# A nanobody against a YlxR domain-containing protein

The target is the YlxR domain-containing protein from a Deltaproteobacteria bacterium.

Target sequence: MSRRHVPIRSCIVCGTKKEKEALLRITLKDGRPVLDRERRMGGRGAYLCPRRECLEGLMKRKERLSYALRRSIPSQDIESFAGGLIREWGEEGE

Starting nanobody, numbered sequentially along its chain: QVQLQESGGGLVQAGGSLRLSCAASGNIRRFIYMGWYRQAPGKEREFVAAIILKDIINYADSVKGRFTISRDNAKNTVYLQMNSLKPEDTAVYYCASELTTYWGQGTQVTVSS

The predicted pose of the binder on its target:
């Protein structure tokens, strides 16, 4: 009963399991990683903790995103995506 | 080291409203995640609402349309406006930050029929 109300997902960086609404959802748009801010995009999703360690960890573990999305994504596209999240984090916290 | 303090709970009649506040203090330069959870007696703590980054807002299905989460960055405070309250909303409401690394002490909400 309770599991059916809120699906659980694992963070691709740290492995922590949380309700998917508590995690950032990443998907592909035109082959590029994008953050699904409104949770309305289709396709396979990858999930990431909204924590500094996990945002930074994605930059260090780029293969995790390609693995989770079942798609070979160029490293520079992953770097651009992760760098954008880190900048947004800094603007919100700094 | 973040400290979270909830306030605004209380006893209210069904159909009524309450506004919960969660004030954050300590090393709080970044508010990437602020969330509300609740725990009724004999039940597990369950997700209610979260605000993530600038503008990502998620709600549990049971509260959509009745509850609104908002944030005042100048005060390092997150709010939960609870309208059209029902007896099944009775619970201790907890604020969480850094996903669920930091928790507040909880504030009791009791909705009487």

Every structure and binding outcome here is a computational prediction rather than a measurement.

## CDR2 and its neighbouring loops

The first design swaps binder Ile52 to Tyr and Asp55 to Tyr, both in CDR2. In the starting nanobody, our baseline, Ile52 rests against target Leu24 and Pro50, and Asp55 forms a salt bridge with target Arg37. Introducing the tyrosines sharply decreases predicted affinity. No reliable pose emerges, perhaps because the rings crowd the site and the charge pairing is gone.

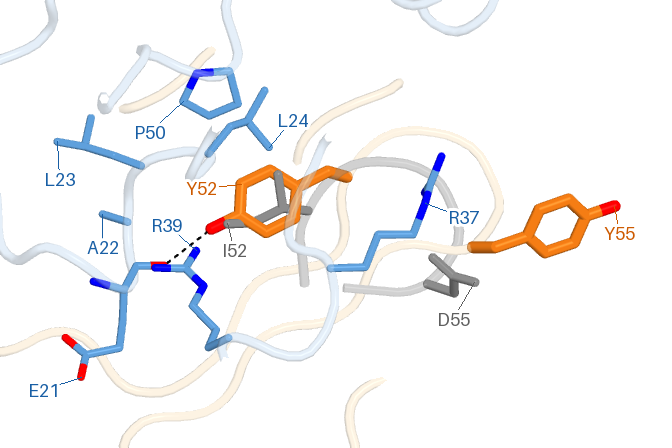
Ile52 to Tyr and Asp55 to Tyr near target Leu24, Arg37 and Pro50, with old side chains gray, new ones orange and target residues blue. The close-ups each come from a single predicted structure, whose polar contacts are dashed; a bond that most other predictions lack is treated as absent in the text.

Next come Tyr33 to Val in CDR1 and Leu99 to Tyr in CDR3. Both old residues touch target Ala22 and Pro50, and Leu99 also meets target Lys18, Cys49 and Arg51. The predicted effect on binding is strongly unfavorable. The binder cannot be placed with confidence, so contacts offer no explanation.

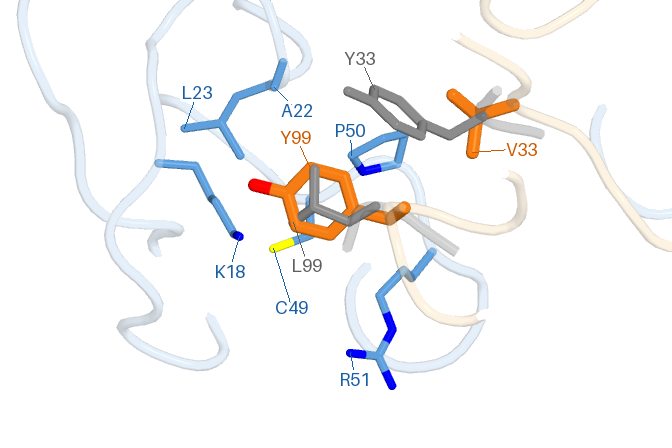
Tyr33 to Val and Leu99 to Tyr, with target Lys18, Ala22 and Pro50.

Ile52 to Asn and Asp55 to Ser revisit the residues facing target Leu24, Pro50 and Arg37. Think of this pair as a large downgrade to predicted binding. The pose is uncertain, but these small polar side chains plausibly supply neither the hydrophobic contact nor the negative charge.

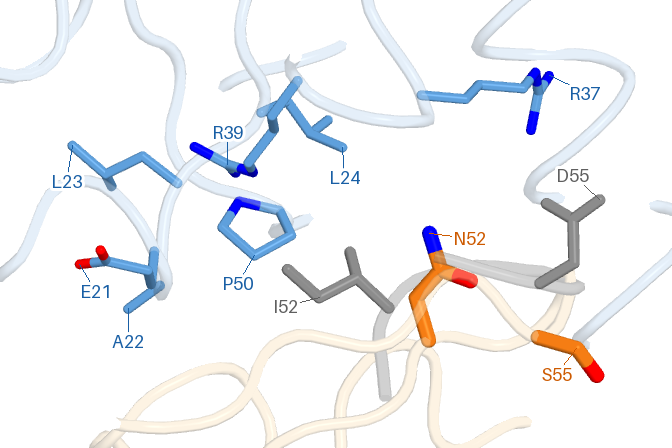
Ile52 to Asn and Asp55 to Ser, laid onto the baseline pose near target Leu24, Arg37 and Pro50.

Leu53 to Ile and Asp55 to Glu change a CDR2 leucine lying against target Leu24 and Glu88, along with the partner of target Arg37. Introducing them decreases modelled affinity. Ile53 now touches target Glu88 and Trp89, while Glu55 finds no lasting partner. The salt bridge may depend on side-chain length as well as charge.

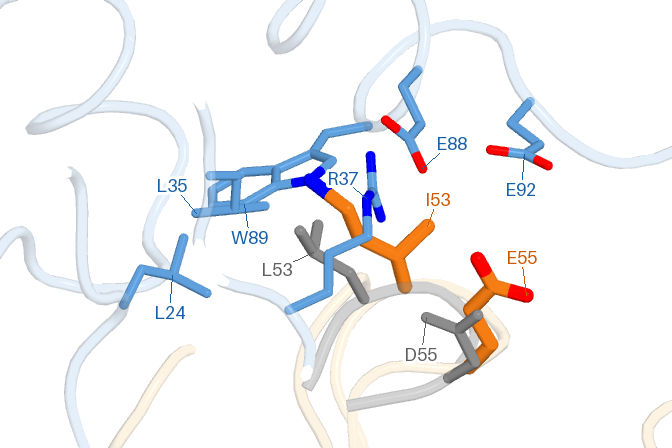
Leu53 to Ile and Asp55 to Glu, with target Leu24, Arg37, Glu88 and Trp89.

## The surface around target Glu88 and Trp89

Tyr33 to Gly removes the binder ring lying on target Ala22 and Pro50, while Lys54 to Tyr replaces a CDR2 residue that grazes target Glu88 and Glu92. The computed effect on binding is roughly neutral, and the baseline stays. Gly33 makes a hydrogen bond, backbone to backbone, with target Pro50, and Tyr54 leans on target Trp89 and Glu92. Contacts lost by binder Leu53 and Leu99 may offset these gains.

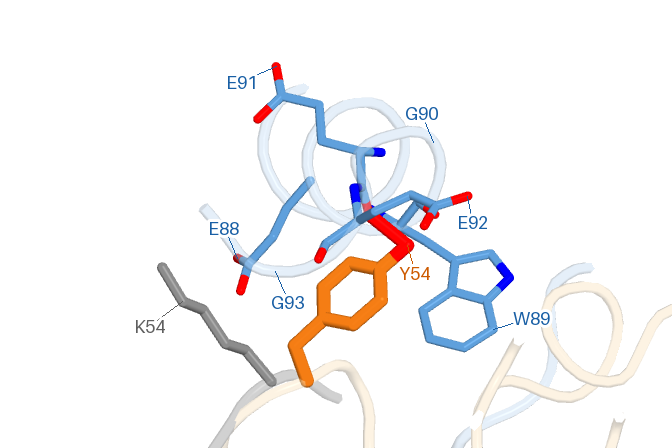
Lys54 to Tyr, with target Glu88, Trp89 and Glu92.

Leu53 to Ile returns with Asp55 to Phe, again altering the residues that meet target Leu24, Glu88 and Arg37. Think of this design as a major downgrade to expected binding. It has no dependable pose, and replacing a salt-bridging acid with a bulky, uncharged ring is one likely cause.

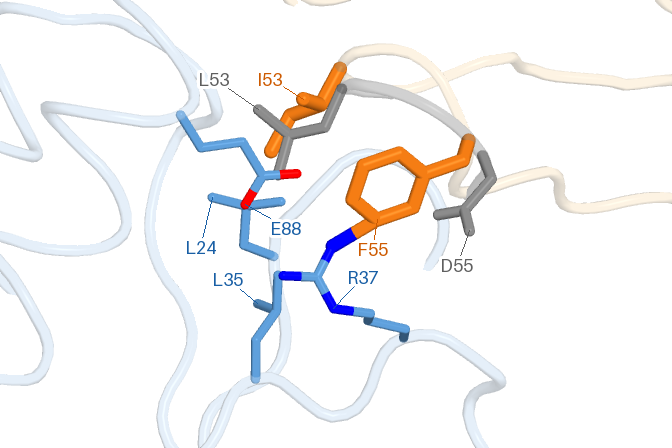
Leu53 to Ile and Asp55 to Phe, with target Leu24, Arg37 and Glu88.

In CDR1, Arg29 to Ser accompanies Ile32 to Lys. Arg29 only brushes target Glu92 and Glu94, whereas Ile32 sits against target Pro50 and Trp89. Introducing these swaps leaves predicted affinity about unchanged, and neither is kept. Ser29 has no stable contact. Lys32 touches target Trp89 and Gly93 and hydrogen-bonds to the backbone of target Glu91, possibly compensating for leaving the proline.

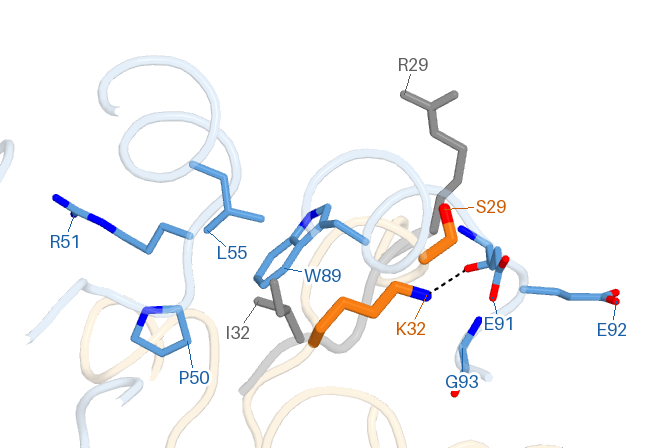
Arg29 to Ser and Ile32 to Lys, with target Pro50, Trp89 and Glu91.

Ile32 to Met and Asp55 to Trp alter that same contact with target Pro50 and Trp89, plus the bridge to target Arg37. The modelled effect on binding is unfavorable. Met32 adds target Arg51 and Leu55 to its neighbours, and Trp55 lies against target Arg37 and Glu88. The extra packing may not repay the lost salt bridge.

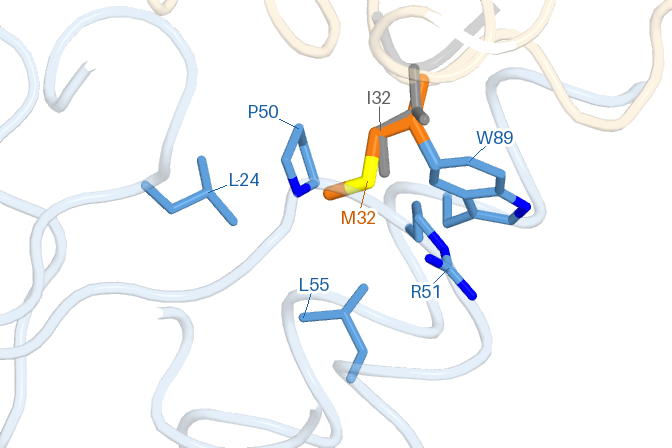
Ile32 to Met, with target Pro50, Arg51, Leu55 and Trp89.

## Across the interface, from target Lys18 to Trp89

Ile56 to Thr changes a CDR2 residue resting on target Arg37, and Thr100 to Asn changes a CDR3 residue hydrogen-bonded to target Lys18. Think of the pair as a downgrade to predicted binding. Without a trustworthy pose, the cause remains open.

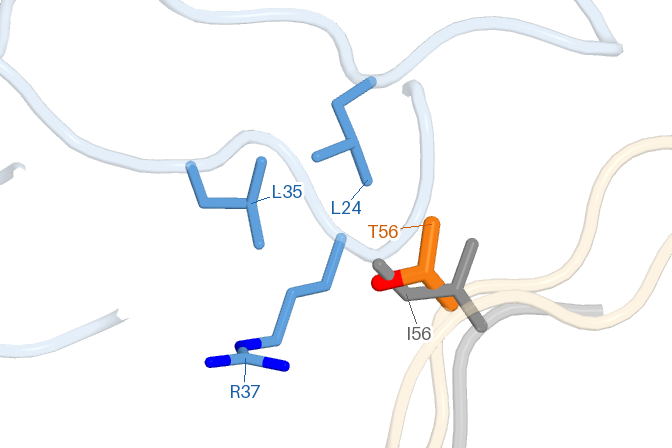
Ile56 to Thr, with target Leu24, Leu35 and Arg37.

Tyr33 to Phe removes a hydroxyl from the binder ring on target Ala22 and Pro50. Alongside it, Leu99 to Arg replaces the leucine touching target Lys18, Ala22, Cys49, Pro50 and Arg51. Introducing both greatly increases predicted affinity, and this design becomes the baseline.

Phe33 keeps the ring's contacts, but Arg99 holds none steadily, and binder Thr100 lets go of target Lys18. Meanwhile, binder Phe47 gains a backbone hydrogen bond to target Glu19, and binder Glu98 settles against target Arg51. The benefit may come from a reseating of the binder, though neither swap can be credited alone.

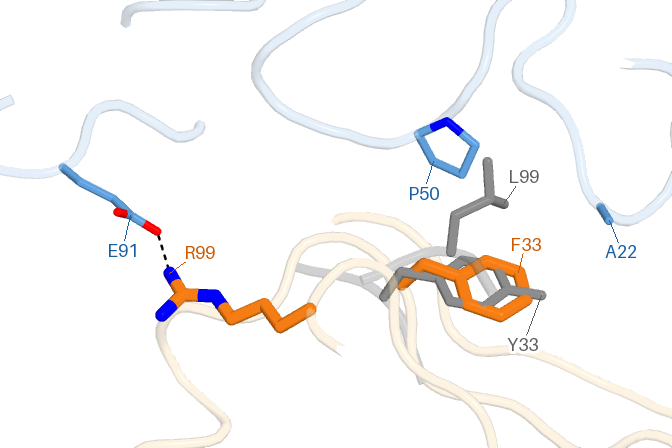
Tyr33 to Phe and Leu99 to Arg, with the old binder laid onto the new pose near target Ala22 and Pro50.

On this baseline, Arg29 to Ser is paired with Ile32 to Leu. Arg29 has no regular partner, while Ile32 touches target Pro50, Arg51, Arg52 and Trp89. Think of these swaps as an upgrade to modelled binding, and both join the baseline. Leu32 keeps the same neighbours, Ser29 skims target Trp89, and binder Arg30 gains a backbone hydrogen bond to target Arg52. CDR1 may fit better, even though binder Arg30 and Arg99 now sit near that positively charged target residue.

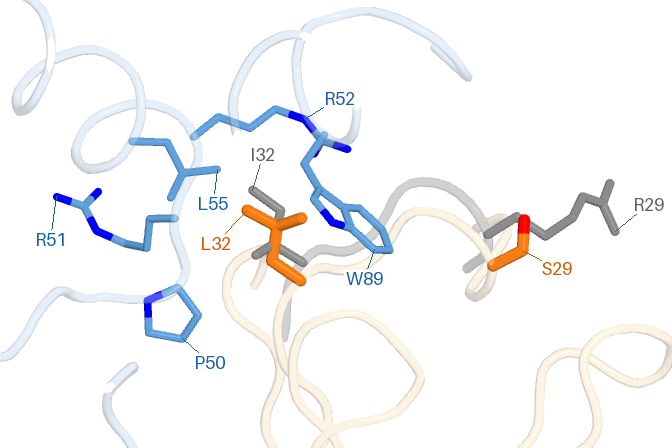
Arg29 to Ser and Ile32 to Leu, with target Pro50, Arg51, Arg52 and Trp89.

Ser29 to Asn and, in CDR2, Tyr59 to Arg change binder residues that just reach target Trp89 and Glu21, respectively. The predicted effect on binding is unfavorable. Asn29 grazes target Trp89 and Glu92, and Arg59 hardly meets target Glu21. These faint contacts do not explain the loss.

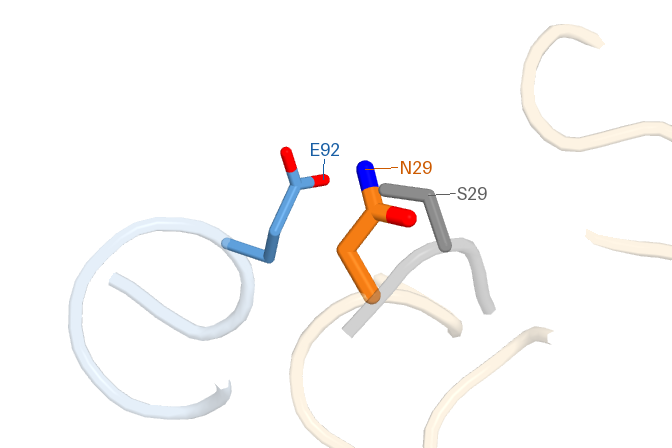
Ser29 to Asn, with target Glu92.

## The loops around target Pro50

The next design combines Arg30 to Lys with Arg99 to Pro. Both binder arginines lie near target Arg52; Arg30 makes its backbone hydrogen bond there and also bonds to the backbone of target Glu88. Introducing these swaps greatly decreases computed affinity. Lys30 touches only target Gly93, and Pro99 meets target Lys18 and Pro50. The lost hydrogen bonds may matter, as may proline's constraint on CDR3.

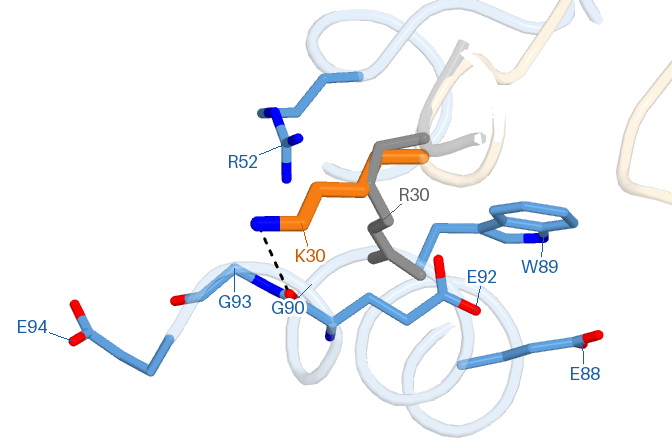
Arg30 to Lys, with target Arg52, Glu88 and Gly93.

Phe33 to Tyr restores the hydroxyl on the ring facing target Ala22 and Pro50, while Met34 to Ile changes a CDR1 neighbour with no persistent target contact. The expected effect on binding is strongly unfavorable. Contacts at both positions are unchanged, but binder Arg30 loses its backbone bond to target Arg52, suggesting an indirect effect on loop shape.

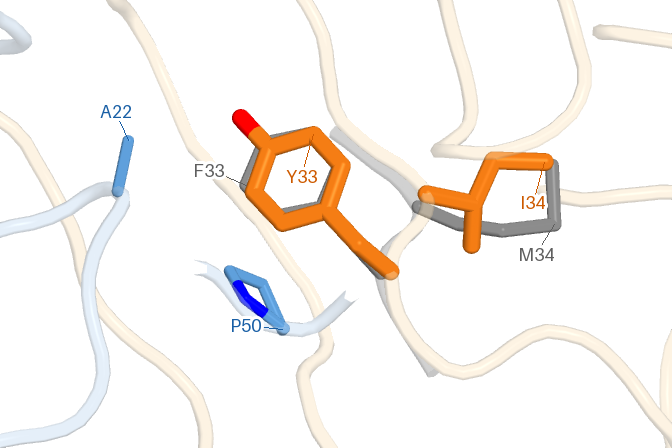
Phe33 to Tyr and Met34 to Ile, with target Ala22 and Pro50.

Leu32 to Met changes the binder residue against target Pro50, Arg51, Arg52 and Trp89, and Arg99 to Gln removes a positive charge near target Arg52. Think of this as a large downgrade to predicted binding. Met32 additionally reaches target Leu55. Gln99 touches target Lys18, Cys49 and Pro50 and hydrogen-bonds to the backbone of target Ala22. However, binder Arg30 leaves target Arg52 and binder Glu98 leaves target Arg51, so the new contacts may come with poorer seating.

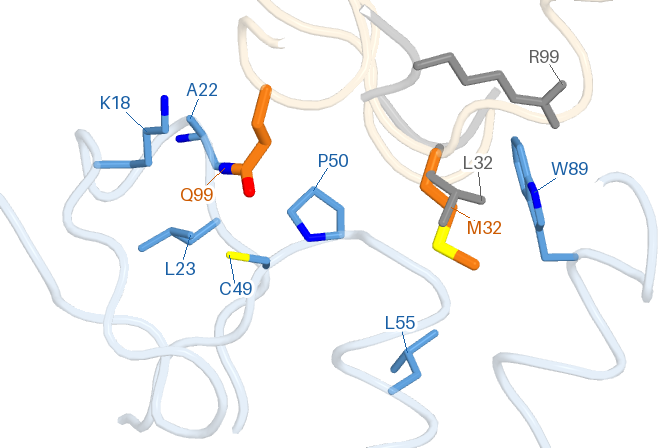
Leu32 to Met and Arg99 to Gln, with target Lys18, Ala22, Pro50 and Trp89.

Ile52 to Val shortens the binder side chain on target Ala22, Leu24 and Pro50, while Arg99 to Asp reverses the charge near target Arg52. Introducing the pair sharply decreases modelled affinity. Val52 no longer reaches target Ala22. Asp99 forms a salt bridge with target Lys18, but binder Glu98 again loses target Arg51. Thinner packing or a shifted CDR3 could outweigh the new bridge.

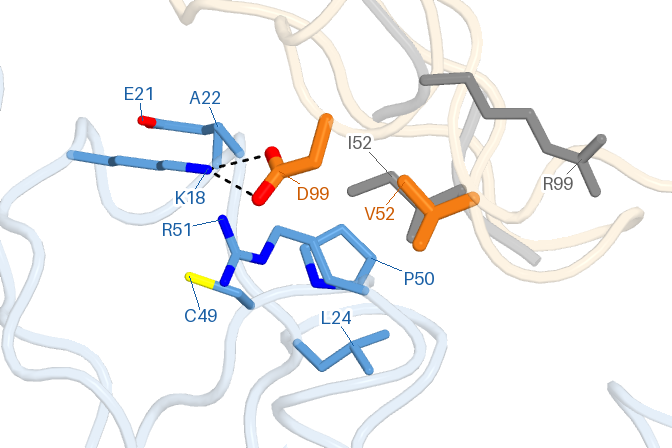
Ile52 to Val and Arg99 to Asp, with target Lys18, Ala22, Leu24 and Pro50.

## The interface as a whole

The best design carries Arg29 to Ser, Ile32 to Leu, Tyr33 to Phe and Leu99 to Arg. It is predicted to bind far better than the starting nanobody, with a confidently modelled interface.

Final sequence: QVQLQESGGGLVQAGGSLRLSCAASGNISRFLFMGWYRQAPGKEREFVAAIILKDIINYADSVKGRFTISRDNAKNTVYLQMNSLKPEDTAVYYCASERTTYWGQGTQVTVSS

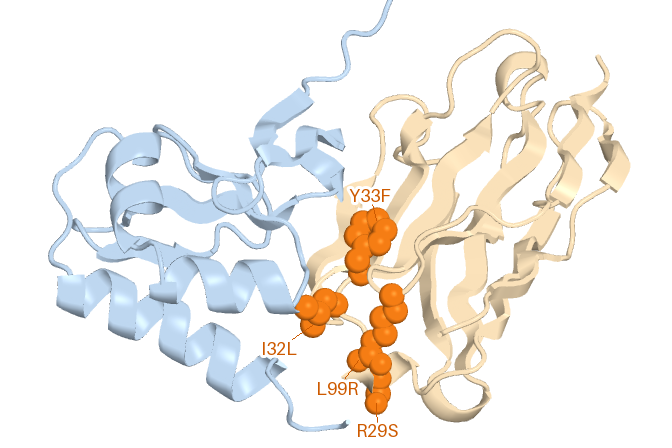
The final complex, with the target pale blue, the binder pale orange and side chains that differ from the start as orange spheres.

Because every swap comes paired with another, preferences at single positions remain inferences. The predictions favor hydrophobic cover over target Ala22, Leu24, Pro50 and Trp89, supplied by binder Leu32, Phe33, Ile52 and Leu53. Around it, they favor the short acid of binder Asp55 against target Arg37, binder Glu98 touching target Arg51 and salt-bridging target Arg52, and the hydrogen bonds of binder Arg30. Binder Phe47 and Asn58, never varied, hold the edge at target Glu19 and Glu21.

The predictions argue against replacing binder Asp55, even with glutamate, and against making binder Ile52 bulkier, shorter or polar. At binder position 99 they favor arginine despite a nearby like charge, over side chains that settle onto target Lys18 and Pro50. Avoid judging a swap by its added contacts alone, since the favored design also preserves the interactions of the surrounding loops.